Design review of a minibinder against a Gammaproteobacteria response regulator

The target was a DNA-binding response regulator from Gammaproteobacteria, possibly a single domain of it: MTSAVAAPRILVVDDHRKIRDPLAVYLRRHEFEVRTAEDAAGMWQLLRQQAFDVIVLDVMLPDGDGFELCSRLHRREKIPVILLTARDTCADRVRGLDIGADDYVTKPFEPRELVGYVGAALA

The starting binder was: PPPEREERDRRLILRMIEEPDDEYPGFDEDAKATIRRLLAAGDLDGALVVLIRYFMLFEAAERRRRR

Predicted structure:
Amino acid sequence: MTSAVAAPRILVVDDHRKIRDPLAVYLRRHEFEVRTAEDAAGMWQLLRQQAFDVIVLDVMLPDGDGFELCSRLHRREKIPVILLTARDTCADRVRGLDIGADDYVTKPFEPRELVGYVGAALA
Amino acid sequence: PPPEREERDRRLILRMIEEPDDEYPGFDEDAKATIRRLLAAGDLDGALVVLIRYFMLFEAAERRRRR
């Protein structure tokens, strides 16, 4: 049996380097291929360049609202989206559920749980 | 993971805990010591978990101060 089954391709979008970069490393160690973007513009650029299987998207980006981006992604890309949110955000986080996010994860979160959420989104 | 990736990941983790940060003086030495101990034991997953949670907590404190 070949190992030709490609690793799932994950895009992690978060502007906080000391969270984003170690998280990408962690996911790669769990058999995912991972690319990162620090803002919405970078996310869209990567989506034009290659395909992804799951997007892990921070709600608070310097150039965009993760809830709005999730809505746009679900209309156009059909890629599962996991939102990373702060528990103290206002009612807009509730609206993420209304727009069909596959899941959301409250910061601070257990990185091992995120691996599970990504795996579930791929199923 | 491949051995070359393992060494790269280890160096990234060390850089993150040792990098100077004027905005984050007094990086929790207990967390740093824990991460170093996990790295020495070859437990990079454990080290990454501690590191990631630490910076998520720092991020939350930073946002509270900027209010």

Nothing here was measured experimentally; all structures and binding effects were computational predictions.

The first mutant combined E6D and L57M. In the starting binder, which served as the reference, E6 on helix 1 formed a salt bridge with target R29, and L57 on helix 3 rested against target P108. Checked in silico, the pair looked like a wash and was not kept. D6 preserved the bridge and M57 still met P108, so each replacement probably supplied the same chemistry as before.

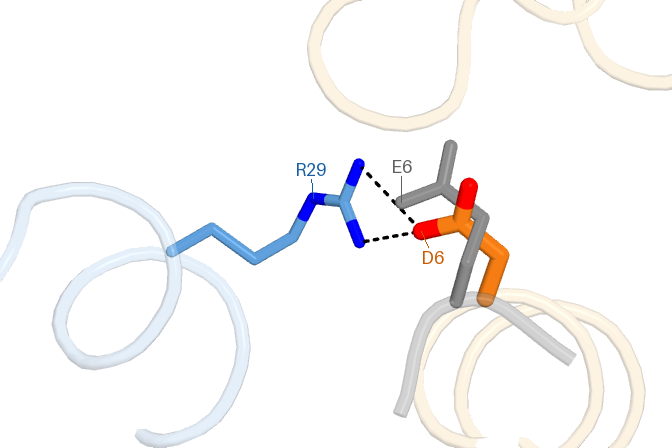
E6D is shown with target R29, with the old side chain in gray, the new one in orange and the target in blue. Each close-up shows one of several predicted models, with close polar atoms joined by dashes; the discussion ignores those that don't recur across predictions.

L12V shortened a helix 1 leucine that lay against target P22 and V25. Predicted affinity was retained, and the reference stayed as it was. V12 only grazed V25, which suggested that the leucine's contacts contributed little.

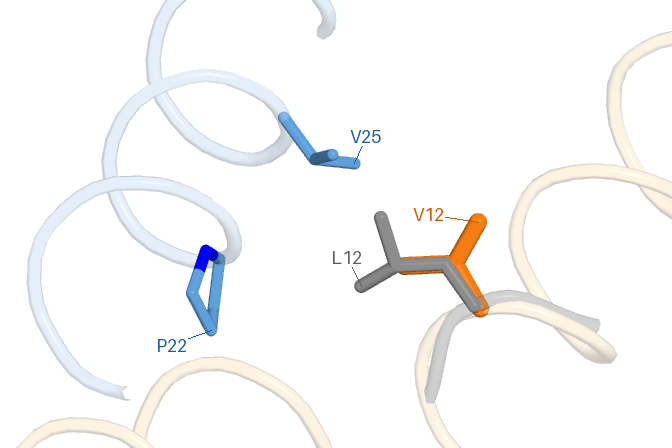
L12V is shown with target P22 and V25.

D45K reversed a charge on helix 3, where the aspartate touched target Y26, formed a salt bridge with R29 and hydrogen-bonded to H30. It made modelled binding no different and was set aside. K45 lay against all the same residues without those polar bonds. Either the bonds were worth little, or packing by the long lysine chain compensated.

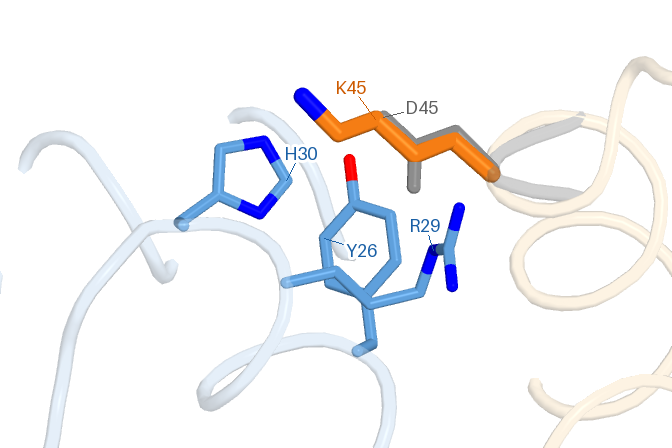
D45K is shown with target Y26, R29 and H30.

E59F replaced a helix 3 glutamate that touched target I19 and paired with K107, but also sat near the target's acidic D14, D15 and D58. In silico, this came out about even and was not adopted. F59 settled against target H16, K18 and I19. New packing and relief from charge repulsion may have offset the lost salt bridge.

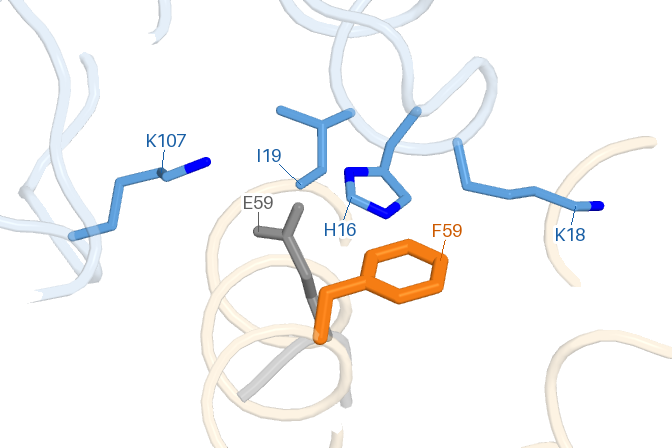
E59F is shown with target H16, K18, I19 and K107.

M16E put an acid on helix 1 where methionine had leaned on target K18 and P22. Computed affinity held at the level of the reference, which remained in place. E16 formed salt bridges with target R17 and K18, apparently trading nonpolar contact for charge pairing of similar value.

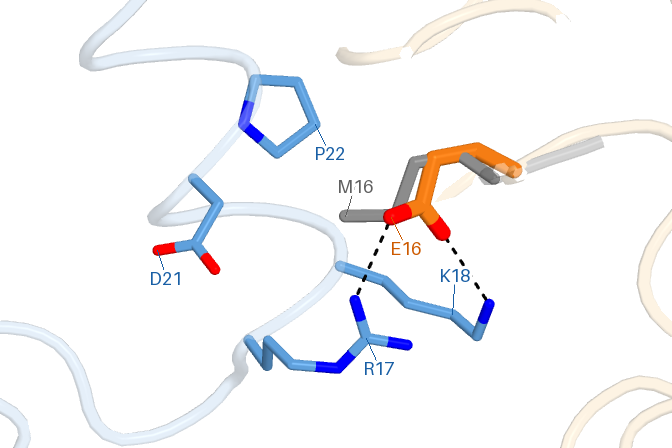
M16E is shown with target R17, K18, D21 and P22.

The next mutant paired L12V with L48Q. Binder L12 touched target P22 and V25, while L48 on helix 3 nestled against P22, V25 and Y26. The pair made predicted binding much weaker and was dropped. V12 had no lasting contact, Q48 no longer reached P22, and binder E6 lost its bridge to target R29. Since L12V alone had been tolerated, the likelier cause was a polar amide on this hydrophobic patch, although the mutations may have compounded each other.

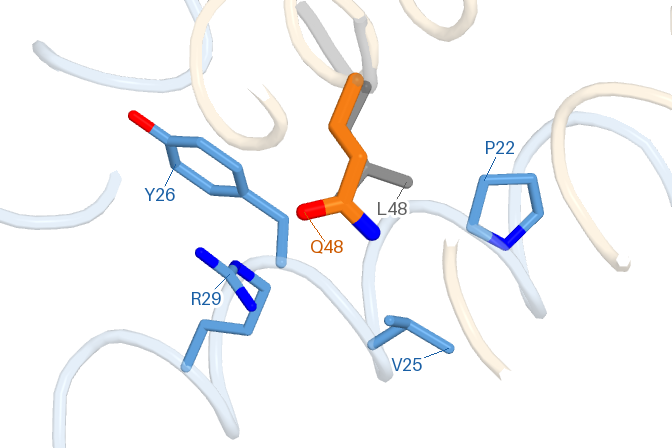
L48Q is shown with target P22, V25, Y26 and R29.

L44N changed a helix 3 leucine that rested on target R29. The calculation showed no real difference, and the mutation was not carried forward. N44 hardly reached R29, suggesting that this packing was dispensable.

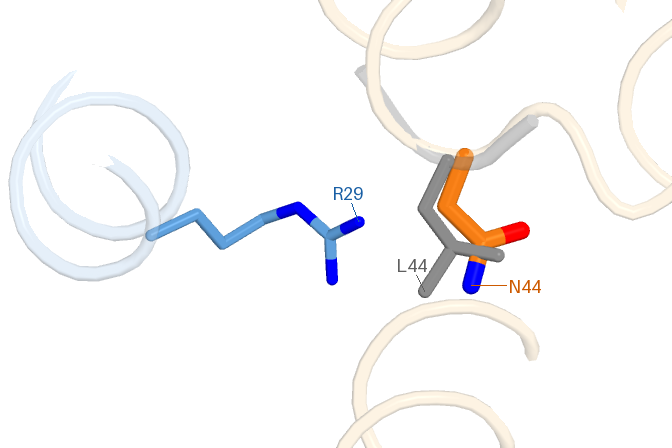
L44N is shown with target R29.

L48H and R53H were made together on helix 3, where L48 covered target P22, V25 and Y26, and R53 touched P111. Predicted affinity fell far below that of the reference, and both were discarded. H48 kept the leucine's neighbors, H53 shifted to target P108, and the bridge from binder E6 to target R29 again disappeared. Neither mutation was isolated, but the result fitted the idea that position 48 needed a nonpolar side chain, even when a polar one could reach the same surface.

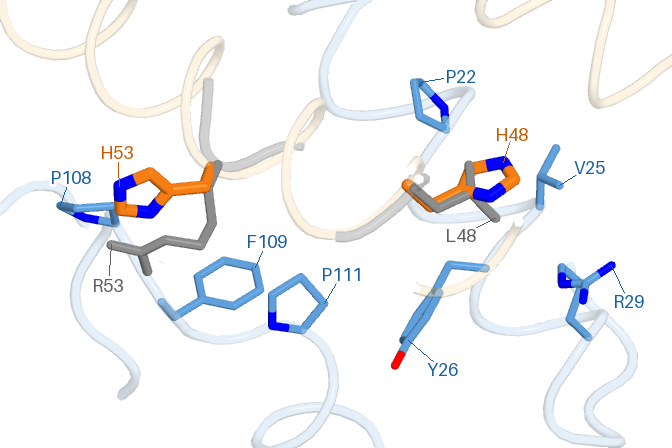
L48H and R53H are shown with target P22, V25, Y26, R29, P108, F109 and P111.

I52T and M56N made two helix 3 residues smaller and more polar. I52 had contacted target P22, L23 and P111, and M56 had contacted I19, K107, P108 and F109. Modelled binding became much weaker, so the reference stood. T52 reached only F109 and P111, and N56 only P108 and F109. Both had lost touch with the target helix while holding the adjacent loop, probably leaving the hydrophobic surface between them poorly covered. Their separate shares of the loss were unknown.

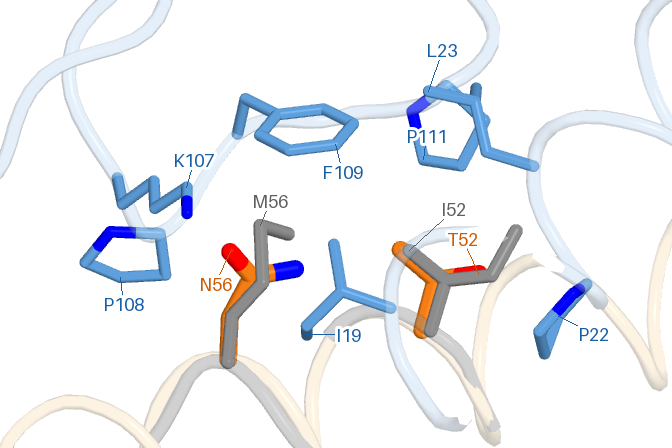
I52T and M56N are shown with target I19, P22, L23, K107, P108, F109 and P111.

M56Q changed only the methionine lying against target I19, K107, P108 and F109. Checked in silico, it looked level with the reference and was not kept. Q56 still touched I19, P108 and F109, and hydrogen-bonded to the F109 backbone. A polar group thus seemed acceptable here on a side chain long enough to reach I19 and find a bonding partner.

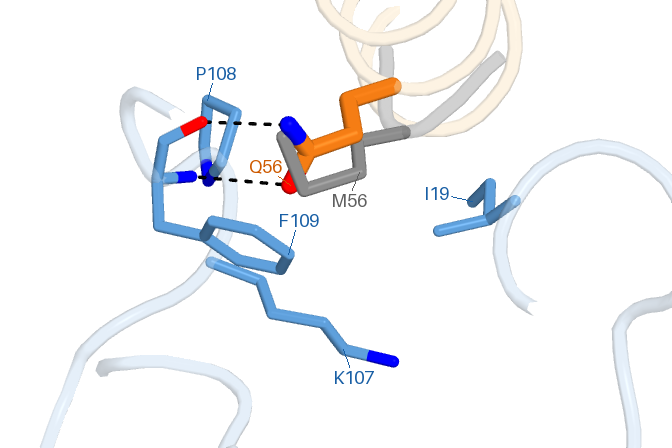
M56Q is shown with target I19, K107, P108 and F109.

E6D returned with L44A, shortening the binder glutamate that paired with target R29 and the leucine that lay against it. Predicted affinity was essentially unchanged, as was the reference. D6 maintained the salt bridge, while A44 only brushed R29. As with L44N, the leucine appeared unnecessary.

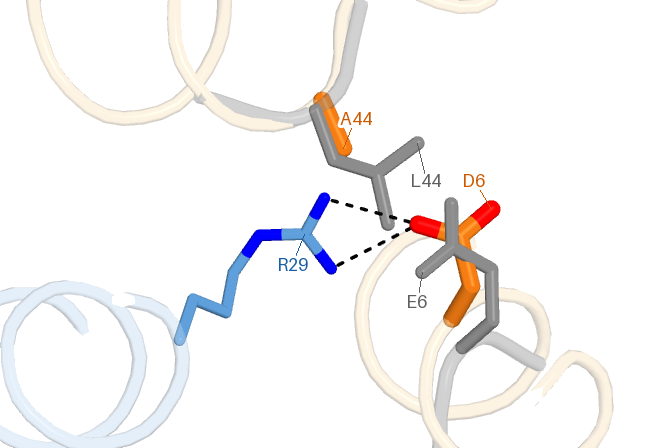
E6D and L44A are shown with target R29.

I17M and L51F came next. Binder I17 on helix 1 had no consistent target contact, and L51 on helix 3 touched target P22. Together they made predicted binding stronger, and this mutant became the reference. M17 just brushed target K18, and F51 stayed on P22. Helix 1 contacts also rearranged: binder R5 hydrogen-bonded to the target R28 backbone, and binder M16 exchanged packing on target K18 for target D21. An aromatic ring often sits well against proline, but neither mutation was tested alone, so neither could be given the credit.

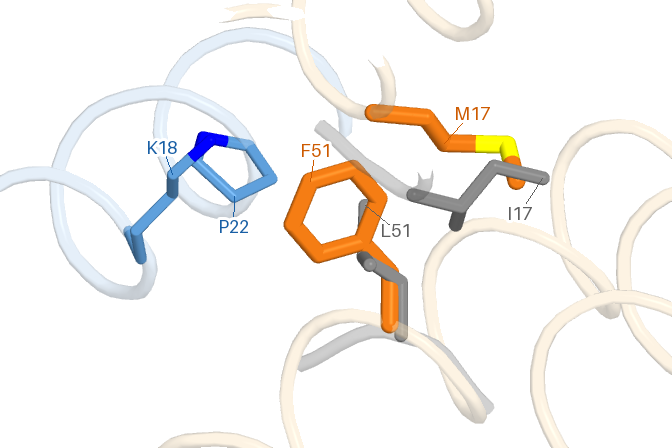
I17M and L51F are shown with target K18 and P22.

M56L, made on this new reference, replaced the methionine contacting target I19, K107, P108 and F109. In silico it looked like an upgrade, and it was carried forward as the reference. L56 touched the same residues, while binder V49, I52 and R53 gained contact with target R112, Y26 and P111, respectively. R53 lost a salt bridge to target E110, and binder E59 no longer crowded target D14 and D58. The branched, less flexible leucine may have seated helix 3 more snugly.

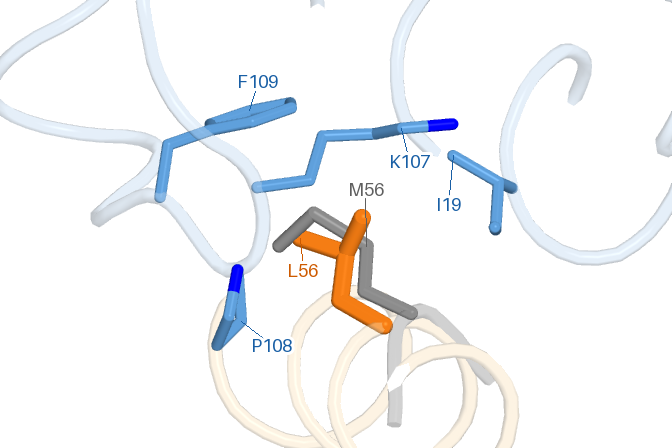
M56L is shown with target I19, K107, P108 and F109.

D28R and A60K both added positive charge to the binder. D28 lay in a loop with no regular target contact, and A60 on helix 3 only grazed target P108. Computed affinity diminished, and neither was kept. The new R28 also stayed off the target and K60 still only grazed P108, though binder Y24 lost a hydrogen bond to target H16. The mutated residues' own contacts did not explain the decline.

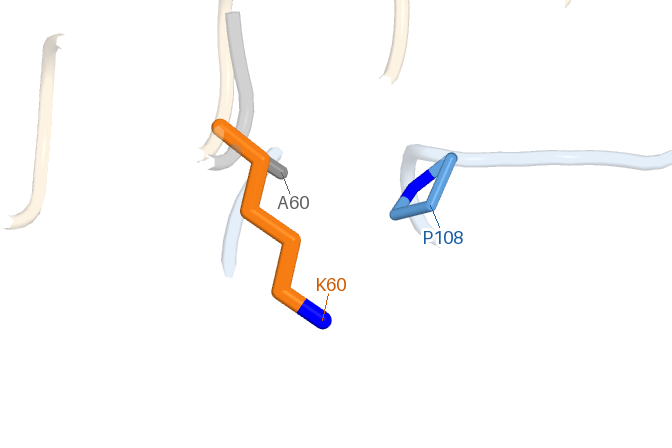
A60K is shown with target P108.

M16Y was combined with D22P. Binder M16 now lay against target D21, P22 and V25 and made a backbone hydrogen bond with K18, while binder D22 was a loop residue without stable target contact. The pair made modelled binding weaker and was rejected. Y16 added contact with target R17 and a hydrogen bond to D21 but left V25, and the new proline stayed clear of the target. Binder D9 lost its bridge to target R29, and binder R5 its bond to target R28. The bulky ring may have shifted helix 1, or the proline may have strained the loop.

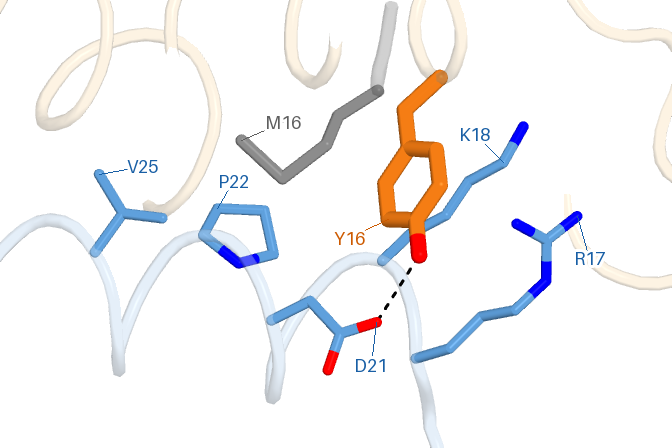
M16Y is shown with target R17, K18, D21, P22 and V25.

F55D and E59S altered neighboring turns of helix 3. F55 rested on target K18 and I19, while E59 hydrogen-bonded to H16 and paired with K107. In silico, this looked like a large downgrade, and the reference was retained. D55 bonded to H16 and touched K18 but lost I19, and S59 touched only H16. Because E59F had earlier given up the K107 bridge without a predicted cost, lost hydrophobic cover on I19 was a plausible cause, though F55D was not tested alone.

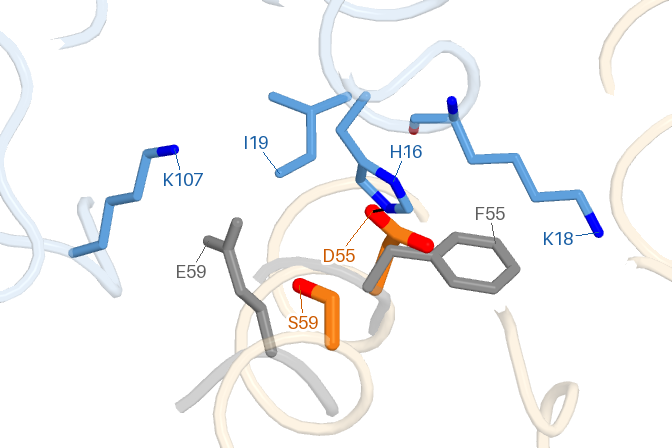
F55D and E59S are shown with target H16, K18, I19 and K107.

D45E and I52K were also on helix 3. D45 touched target Y26 and paired with R29, and I52 sat among P22, L23, Y26 and P111. Predicted affinity dropped sharply, and the mutant was discarded. No reliable bound arrangement emerged, so new contacts could not be assigned. Position 45 had earlier tolerated even charge reversal, making the burial of a charged lysine at position 52 the more likely problem.

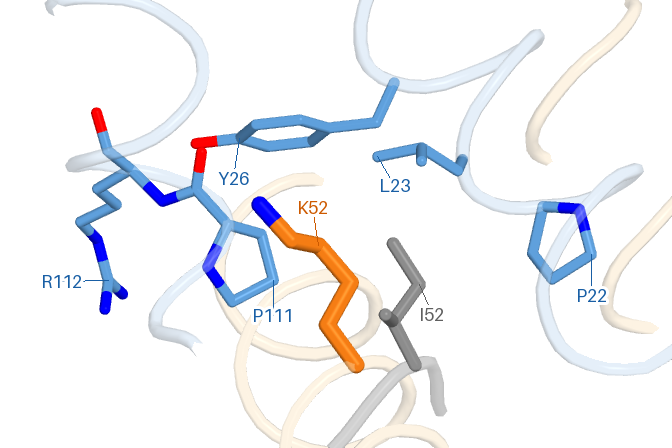
I52K is shown laid onto the earlier design's pose, with target P22, L23, Y26, P111 and R112.

The best design carried I17M, L51F and M56L. It was predicted to bind better than the start, with a confidently modelled interface, and its sequence was: PPPEREERDRRLILRMMEEPDDEYPGFDEDAKATIRRLLAAGDLDGALVVFIRYFLLFEAAERRRRR

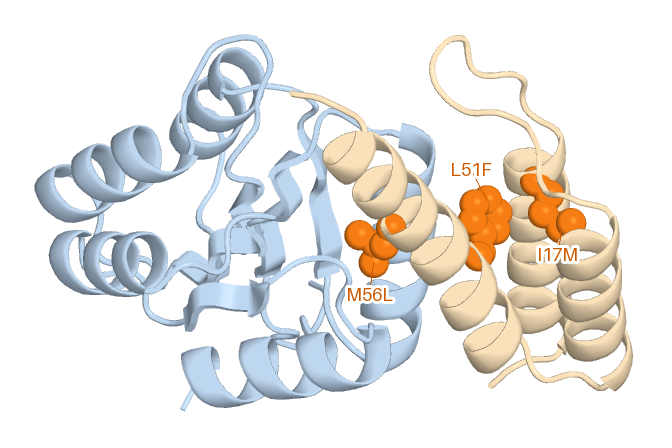
The whole final complex is shown with the target in pale blue, the binder in pale orange and the side chains that differ from the start as orange spheres.

Overall, the predictions favored a nonpolar face on binder helix 3, covering target I19, P22, L23, V25 and Y26 and extending to P108, F109 and P111. That meant leucine at binder position 48, isoleucine at 52 and phenylalanine at 55, although the evidence for each came from paired mutations. At 56, leucine was preferred to methionine, which glutamine had roughly matched. F51 against target P22 was favored in combination with M17.

The edges were more forgiving in the models. Binder position 6 accepted either acid opposite target R29, positions 12 and 44 accepted smaller side chains, and D45K, M16E, L57M and E59F were tolerated without gain. The predictions argued against the D28R/A60K and M16Y/D22P pairs, and most strongly against polar or charged replacements at 48, 52 and 55, which featured in every large loss.